# Substitutions in a minibinder against a bacterial DUF5655 protein

The target is a bacterial DUF5655 domain-containing protein.

Target sequence: MAVDPDHGVEEFFDGSTEGLALYNAVAEAIAGIGAASVRVSKSQIAFRRGRGFAYVWRPGRYVDSQVAAVLSFPLPRHVDSSRFKEVAHPAESVWMHHIELRDVADVDAEVRSWLTEAFNNAD

Starting binder sequence: MKKYSKKEIKQRLDFAVDYIFDQFEYSDEDLKEVLDENGEYSADKFLKFLKRKLGERYRRNQRKYIFGN

Structure prediction before any mutation:
Amino acid sequence: MAVDPDHGVEEFFDGSTEGLALYNAVAEAIAGIGAASVRVSKSQIAFRRGRGFAYVWRPGRYVDSQVAAVLSFPLPRHVDSSRFKEVAHPAESVWMHHIELRDVADVDAEVRSWLTEAFNNAD
Amino acid sequence: MKKYSKKEIKQRLDFAVDYIFDQFEYSDEDLKEVLDENGEYSADKFLKFLKRKLGERYRRNQRKYIFGN
């Protein structure tokens, strides 16, 4: 029995109209790339193609932060860009890139290119 | 070594647990089972989940080796 992912996402962003708008921008970008499912967990929302390839989460649920949403995605390489707040290396072939979203326009062609690469790597 | 506040440590731990979940196929029931009554992850229940999922992966890989699938 599947939970309605739109309801879980709305609850995840309860109290943050801005965060939900940023999430929706990411979801639209991913929909333009290919079919993905959505899984809401305690700390994050995962876009999945067999496994998670992109994650959206709220720093403000944990720490004092004015950033409404962070987009995270794994790539098999370390991308060098000033846009990343952090790049973690949780596994030998996995580099988790974190980008703070402050405006829906931040989900631009460059971000869509990174999401496309992450989506293709999930297959 | 970078020092993190208690709140930041909790954030990083929850993210790590959720990321590990995401490396497996899991149901909503799996996720609910590892949370306690306060909405916090239980170490013992999470380990049980991992042992089960790793066992499923081992049995799947054993079948491929034996049957060539």
């Amino acid at each position: 029995m599947a939970v309605d992912p739109d309801h879980g996402v709305e609850e995840f962003f309860d109290g943050s109209t801005e965060g939900l708008a940023l999430y929706n921008a990411v979801a639209e970008a991913i929909a333009g790339i290919g079919a993905a499912s959505v899984r809401v967990s305690k700390s994050q929302i995962a876009f999945r193609r067999g496994r998670g390839f992109a994650y959206v989460w709220r720093p403000g649920r944990y720490v004092d932060s004015q950033v409404a949403a962070v987009l995270s995605f794994p790539l098999p390489r370390h991308v060098d860009s000033s846009r990343f707040k952090e790049v973690a290396h949780p596994a030998e072939s996995v580099w988790m890139h974190h980008i703070e979203l402050r405006d829906v326009a931040d989900v631009d062609a460059e971000v869509r290119s990174w999401l496309t690469e992450a989506f293709n790597n999930a297959d | 070594m970078k020092k993190y506040s208690k709140k930041e440590i909790k954030q990083r731990l929850d993210f790590a647990v959720d990321y590990i979940f995401d490396q497996f196929e899991y149901s909503d029931e799996d996720l609910k089972e590892v949370l306690d009554e306060n909405g916090e992850y239980s170490a013992d229940k999470f380990l049980k989940f991992l042992k089960r999922k790793l066992g499923e992966r081992y049995r799947r890989n054993q079948r491929k080796y034996i049957f060539g699938n």

Every structure and binding effect described here is predicted by computation, not measured.

## Step 1: Asp18Ser

Asp18, in the binder's first helix, hydrogen-bonds to target Ser41 and Ser43 and rests against Gln44. What happens with serine in its place?

Result: The variant is inferior by the score, so the starting design stays. The model cannot place it reliably on the target. Serine may be too short to keep all of aspartate's hydrogen bonds.

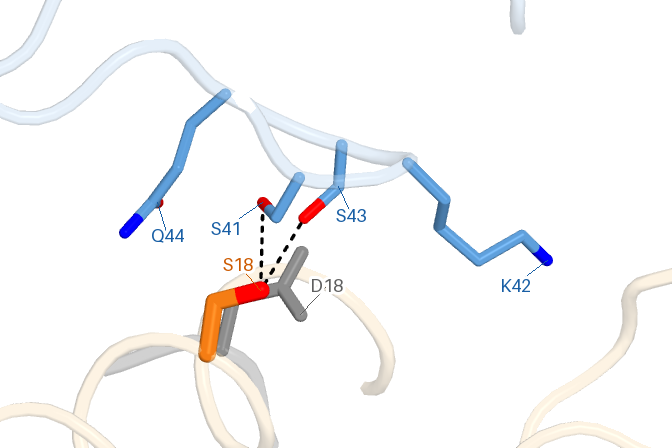
Asp18Ser is shown with the old side chain gray, the new one orange, and target Ser41, Lys42, Ser43 and Gln44 blue. Here and below, any dashes link polar atoms that lie close in one sampled model; some don't hold up in repeat predictions, and the text doesn't count them.

## Step 2: Asp14Glu + Asp22Glu + Tyr41Leu

Binder Asp14 and Asp22 form salt bridges with target Lys42 and Arg48, respectively, and the binder's loop residue Tyr41 leans on that lysine. How do two longer acids and a leucine fare?

Result: They bring a large predicted loss and are dropped. No dependable binding arrangement emerges, and the blame cannot be assigned to one substitution.

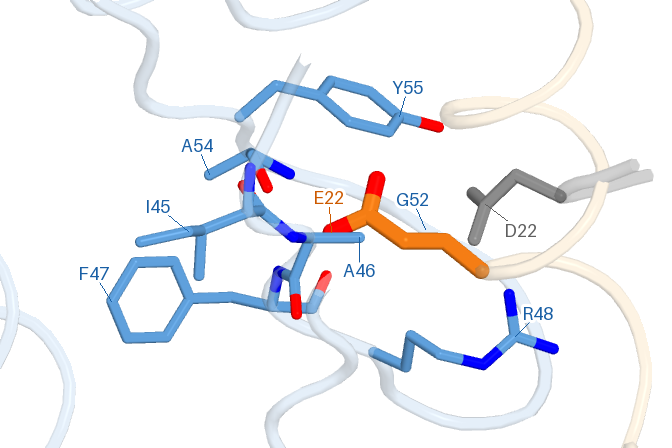
Asp22Glu is overlaid on the earlier design's pose, near target Arg48, Gly52 and Tyr55.

## Step 3: Asp18Ala + Gln23His + Leu35Phe

Binder Asp18 bonds to two target serines, while binder Gln23 and Leu35 only graze target Tyr55 and Lys42, respectively. What follows from replacing all three?

Result: By the model, this variant is much less likely to bind, and the starting design stands. Its placement is uncertain. Alanine's lack of side-chain hydrogen bonding is one possible cause.

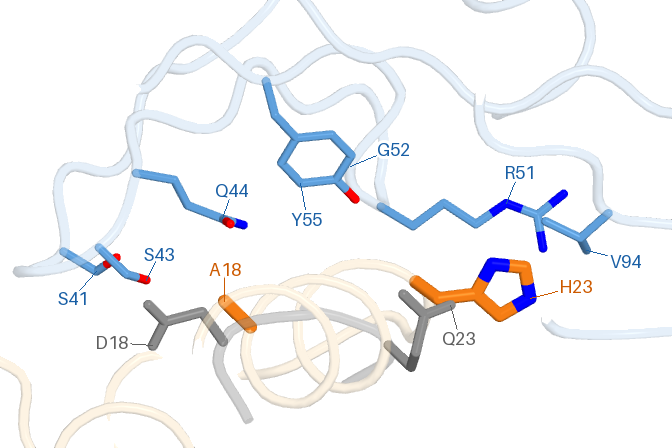
Asp18Ala and Gln23His appear with target Ser41, Ser43, Gln44 and Tyr55.

## Step 4: Phe15Ile + Tyr19Phe + Leu31Lys

Binder Phe15 sits against target Gln44, Trp57 and His98, and binder Tyr19 against target Met96. Leu31, in the binder's second helix, touches target Ser41. What does this combination do?

Result: A large predicted gain makes it the best design so far. Ile15 meets target Ser43, Gln44 and Trp57, Phe19 meets target Tyr55, Pro90 and Met96, and Lys31 has no lasting partner. Binder Gln23 gains hydrogen bonds to target Gly52 and Tyr55, and binder Glu25 pairs with target Arg39, while binder Phe24 and Tyr26 lose backbone bonds. This step alone cannot show which substitution helps.

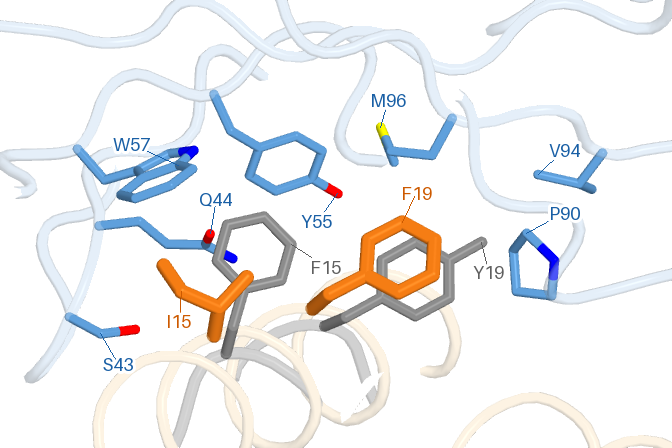
Tyr19Phe and Phe15Ile are shown among target Gln44, Tyr55, Trp57, Pro90 and Met96.

## Step 5: Ile15Phe

Binder Ile15 now lies against target Ser43, Gln44 and Trp57. What if phenylalanine returns?

Result: The design is superior by the score and is carried forward. The ring contacts target Gln44, Trp57, Ser72 and His98, and the backbone of binder Asp18 gains a bond to target Gln44. A broad aromatic ring probably fills this site better than a branched chain.

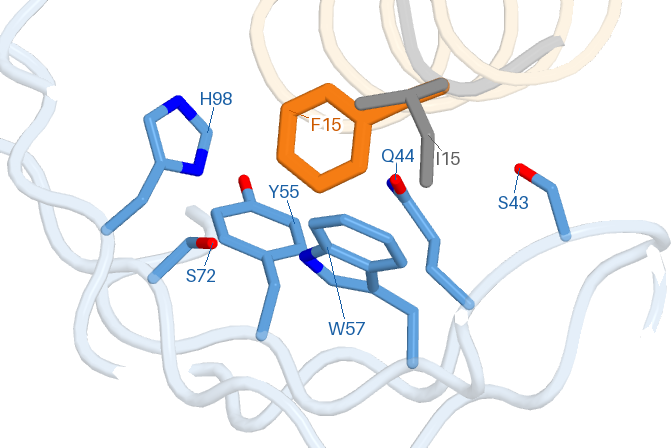
Ile15Phe is shown with target Gln44, Trp57, Ser72 and His98.

## Step 6: Gln11Tyr

Gln11, in the binder's first helix, nestles against target Trp57 and Tyr62. How does another aromatic ring do beside them?

Result: It is predicted to destabilize the complex greatly, so glutamine stays. Tyr11 keeps both neighbours and adds target Val63, so the contacts do not explain the loss.

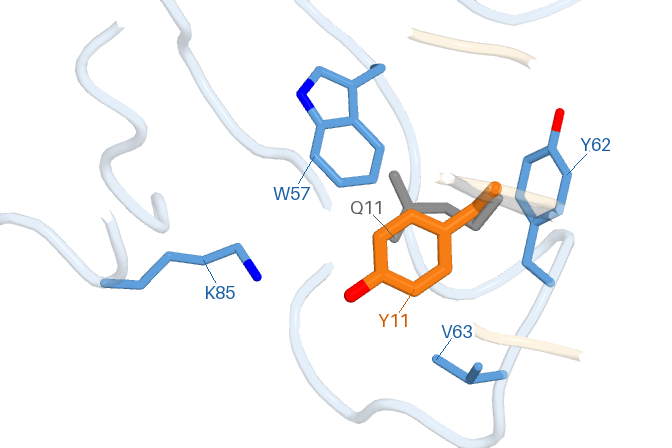
Gln11Tyr appears beside target Trp57, Tyr62 and Val63.

## Step 7: Asp14His + Tyr41Val + Asn61Tyr

Binder Asp14 bonds to target Lys42, Ser43 and Tyr62, and binder Tyr41 touches the same lysine. Asn61, in the binder's fourth helix, contacts target His89 and Pro90. What comes of changing them together?

Result: The variant is far inferior by the score and is set aside. Tyr61 spreads across target His89 to Glu92, but His14 lacks the salt bridge to target Lys42, binder Glu40 loses its own, and Val41 makes no stable contact. Weaker pairing around that lysine may outweigh the added packing.

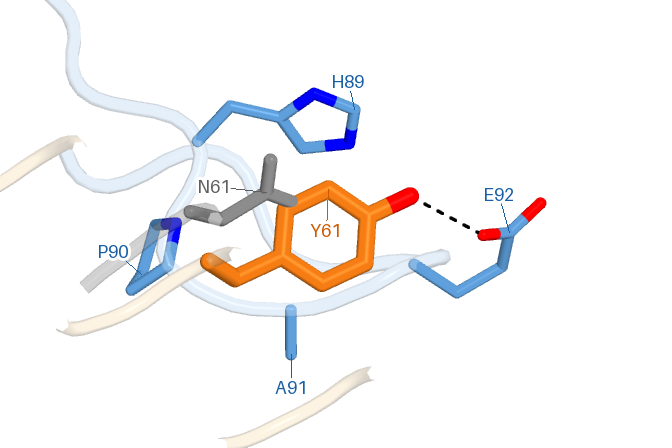
Asn61Tyr is shown with target His89, Pro90, Ala91 and Glu92.

## Step 8: Lys10Gln

Binder Lys10 rests on target Tyr62, close to the positive charge of target Lys42. Does a neutral side chain matter here?

Result: The score is essentially unchanged, and lysine is retained. Gln10 still touches target Tyr62, and the repulsion it removes was probably minor.

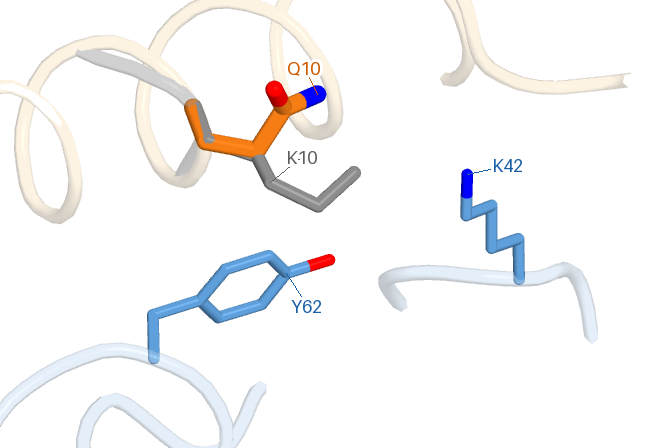
Lys10Gln appears next to target Lys42 and Tyr62.

## Step 9: Phe15Ile + Asp22Arg + Gln62Leu

Binder Phe15 occupies the site by target Trp57, binder Asp22 pairs with target Arg39 and Arg48, and binder Gln62 brushes target Pro90. How does the model judge these substitutions?

Result: It finds the variant far less likely to bind, and none is kept. The binder sits differently, with Ile15 on target Lys42 and Ser43, Arg22 near target Arg39, and Leu62 without a regular partner. Charge repulsion plausibly contributes, though it is not tested alone.

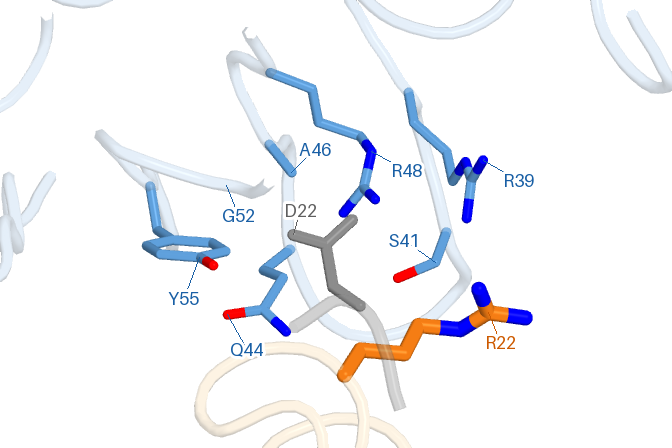
Asp22Arg is shown with target Arg39, Ser41, Arg48 and Tyr55.

## Step 10: Arg12His + Asp14Glu + Glu25Lys

Each of these binder residues forms salt bridges: Arg12 with target Glu86, Asp14 with target Lys42, and Glu25 with target Arg39 and Arg48. What is the effect of exchanging them?

Result: The predicted loss is large, and the variant is discarded. All those bridges disappear, Lys25 lies near the positive target Arg48, and binder Asp22 loses its bridge to target Arg39. Poorer charge matching is the likely shared cause.

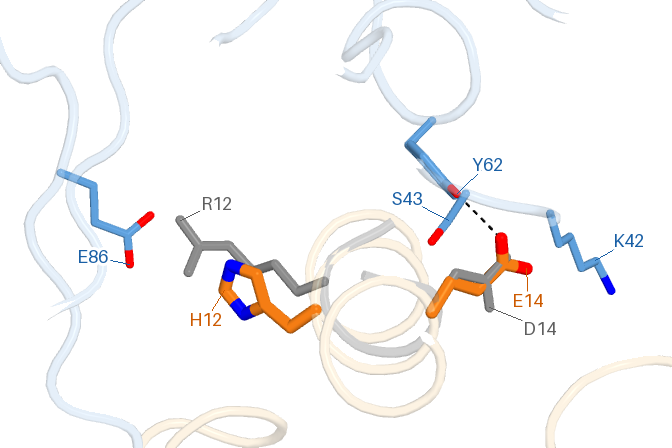
Asp14Glu and Arg12His appear with target Lys42, Ser43, Tyr62 and Glu86.

## Step 11: Gln11Glu

Binder Gln11 lies against target Trp57 and Tyr62. What about an acid of similar shape?

Result: Glutamate is inferior by the score and is not adopted. It keeps target Trp57 and bonds to the backbone of target Gly60, but leaves Tyr62. A charge may be less welcome than a neutral amide beside these rings.

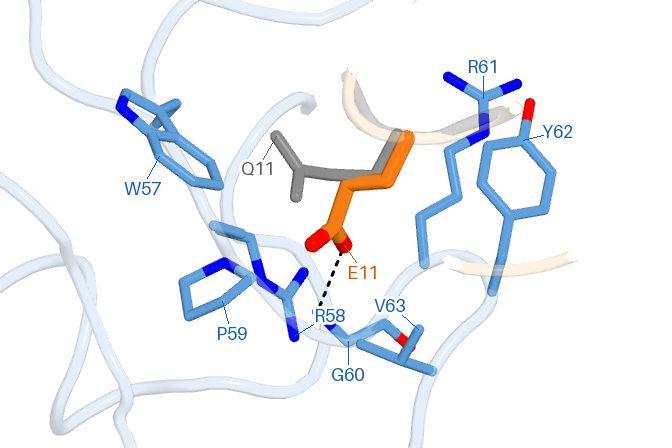
Gln11Glu is shown near target Trp57, Gly60 and Tyr62.

## Step 12: Asp18Ser

In the best design so far, binder Asp18 hydrogen-bonds to target Ser41, Ser43 and Gln44. How does serine fare in this setting?

Result: There is again a predicted loss, so aspartate remains. Ser18 bonds to target Ser43 and touches Gln44 but no longer reaches Ser41, and binder Asp14 loses its bridge to target Lys42. The carboxylate appears to organize contacts along this target loop.

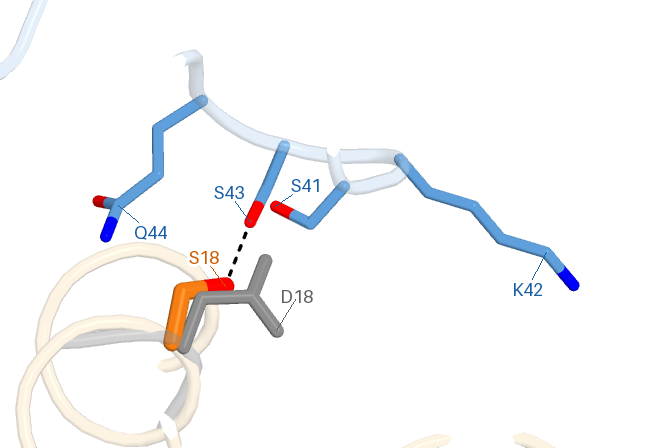
Asp18Ser appears alongside target Ser41, Lys42, Ser43 and Gln44.

## Step 13: Asp14Glu

Binder Asp14 pairs with target Lys42 and hydrogen-bonds to target Ser43 and Tyr62. What does one extra methylene group do on its own?

Result: It is predicted to destabilize the complex and is left out. Glu14 makes the same contacts, while binder Gln11 shifts from target Tyr62 to Pro59. The longer side chain may nudge the helix out of its preferred seat.

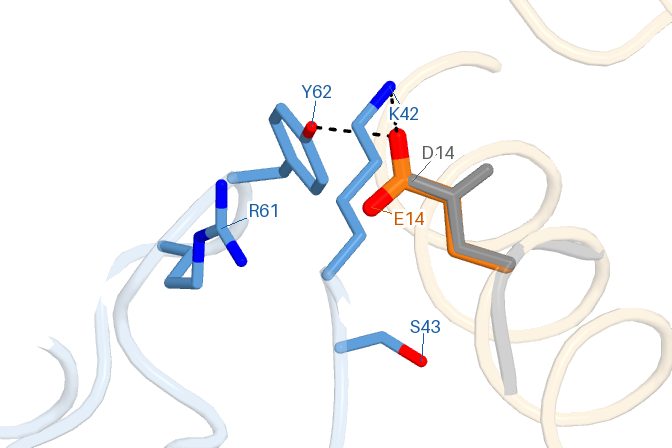
Asp14Glu is shown with target Lys42, Ser43 and Tyr62.

## Step 14: Gln11Asp

Binder Gln11 spans target Trp57 and Tyr62. How does a shorter, acidic residue compare?

Result: By the model, binding becomes much less likely, and glutamine stays. Asp11 touches target Tyr62 and bonds to its backbone but loses Trp57. Reduced reach may compound the cost of a charge here.

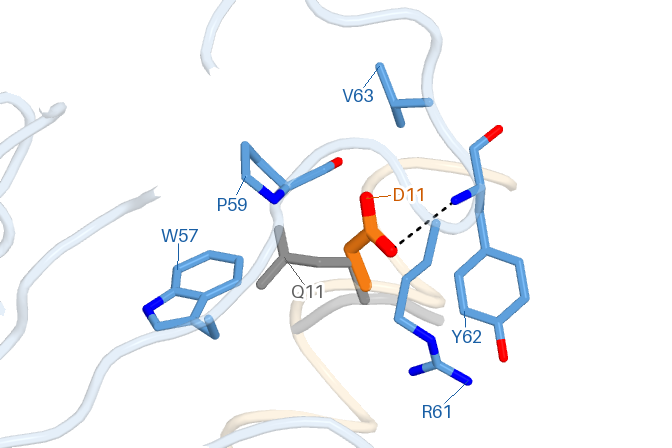
Gln11Asp appears with target Trp57, Tyr62 and Val63.

## Step 15: Phe15His

Binder Phe15 contacts target Gln44, Trp57, Ser72 and His98. What happens with a smaller, more polar ring?

Result: Histidine gives a predicted loss and is not kept. It touches only target Ser43 and Trp57, and binder Asp18 loses its backbone bond to target Gln44. Like isoleucine, it seems to underfill the site.

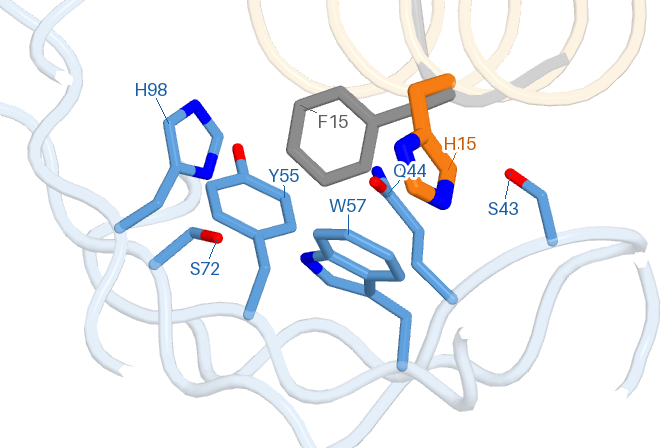
Phe15His is shown among target Ser43, Gln44, Trp57, Ser72 and His98.

## Step 16: Arg57Asn

Arg57, in the binder's fourth helix, forms a salt bridge with target Glu92. What follows when asparagine replaces it?

Result: The two designs are about level by the score, and arginine stays. Asn57 hardly reaches target Glu92, suggesting that this bridge contributes little.

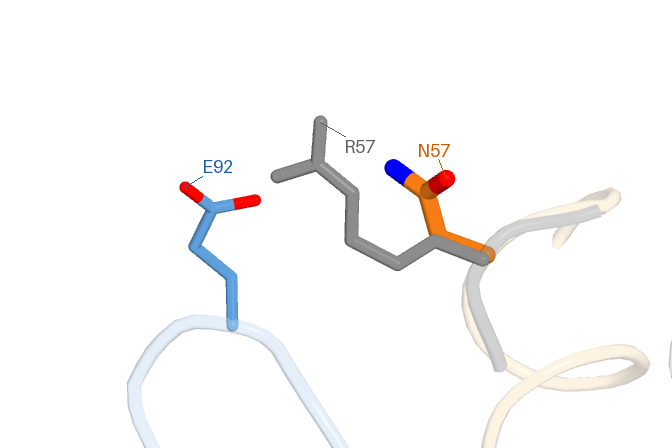
Arg57Asn appears with target Glu92.

## Step 17: Phe19Tyr

Binder Phe19 currently rests on target Tyr55 and Met96. What does restoring its hydroxyl group do?

Result: Tyrosine is predicted to stabilize the complex and joins the best design so far. Tyr19 keeps both partners and adds target Pro90, whose backbone also gains a hydrogen bond from binder Gln62. A closer fit to that target loop may explain the gain.

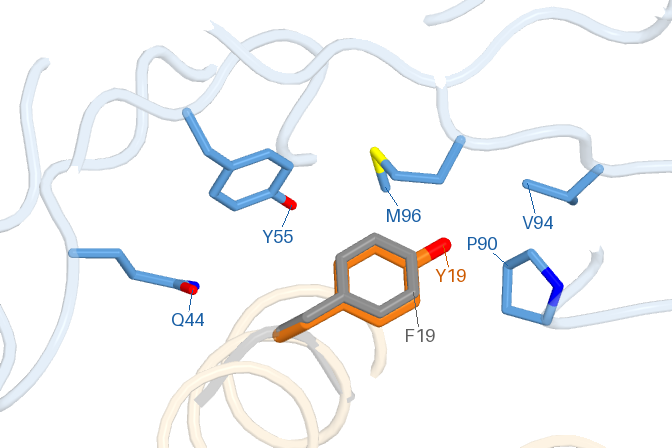
Phe19Tyr is shown with target Tyr55, Pro90 and Met96.

## Step 18: Phe15Trp

Binder Phe15 now touches target Gln44, Tyr55, Trp57, Ser72 and His98. How does a larger ring fare?

Result: There is no clear predicted gain or loss, so phenylalanine remains. Trp15 covers much the same surface and adds target Met96. Its backbone bonds to target Gln44, while that of binder Asp18 stops doing so. The site apparently accommodates either ring.

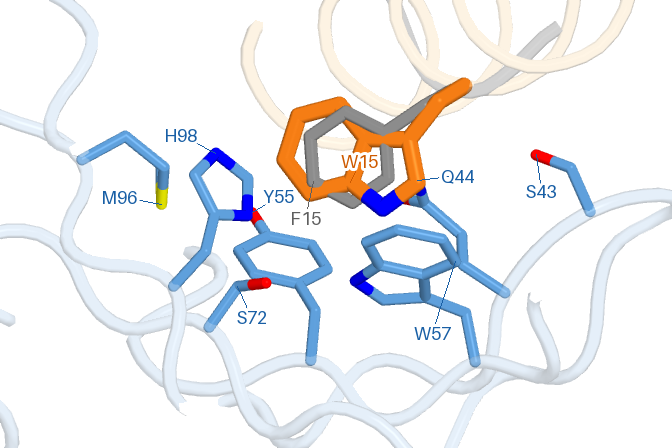
Phe15Trp appears among target Gln44, Tyr55, Trp57, Ser72, Met96 and His98.

## The best design overall

The best design is the one from step 17: MKKYSKKEIKQRLDFAVDYIFDQFEYSDEDKKEVLDENGEYSADKFLKFLKRKLGERYRRNQRKYIFGN

It is far superior to the start by the score. Because positions 15 and 19 have reverted, Leu31Lys is the only difference and accounts for the predicted gain. Lys31 has no lasting contact with the target, so its effect is probably indirect. Removing leucine from beside target Ser41 may let the binder settle differently, engaging its Gln23, Glu25 and fourth helix.

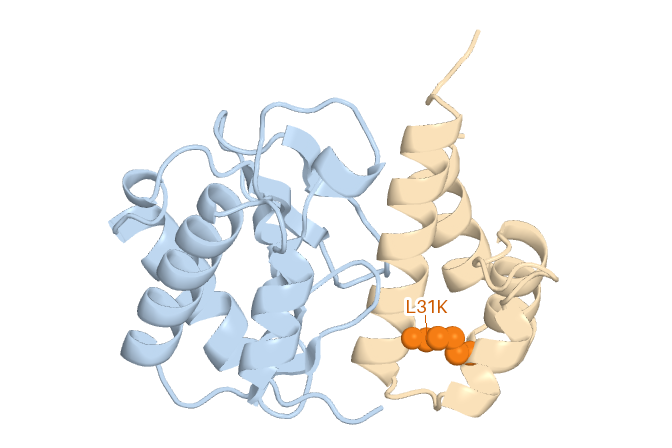
The final complex is shown with the target pale blue, the binder pale orange and the side chain changed by Leu31Lys as orange spheres.

## What this target wants from a binder

The predictions favor an interface carried by the binder's first helix. Position 15 prefers a large, hydrophobic aromatic ring, phenylalanine or tryptophan, against target Trp57, Ser72 and His98. Position 19 prefers tyrosine to phenylalanine beside target Tyr55, Pro90 and Met96. Position 11 does best with neutral glutamine against target Trp57 and Tyr62.

Aspartates are favored at binder positions 14 and 18, where they engage the target loop from Ser41 to Gln44. Acids at binder positions 22 and 25 match target Arg39 and Arg48, although the evidence for them comes only from combined substitutions. Lysine is favored over leucine at position 31, while the charges at 10 and 57 seem dispensable.

The predictions argue against isoleucine or histidine at 15, tyrosine or an acid at 11, serine at 18 and even the conservative glutamate at 14. Positive charges facing the target's two arginines are probably best avoided too.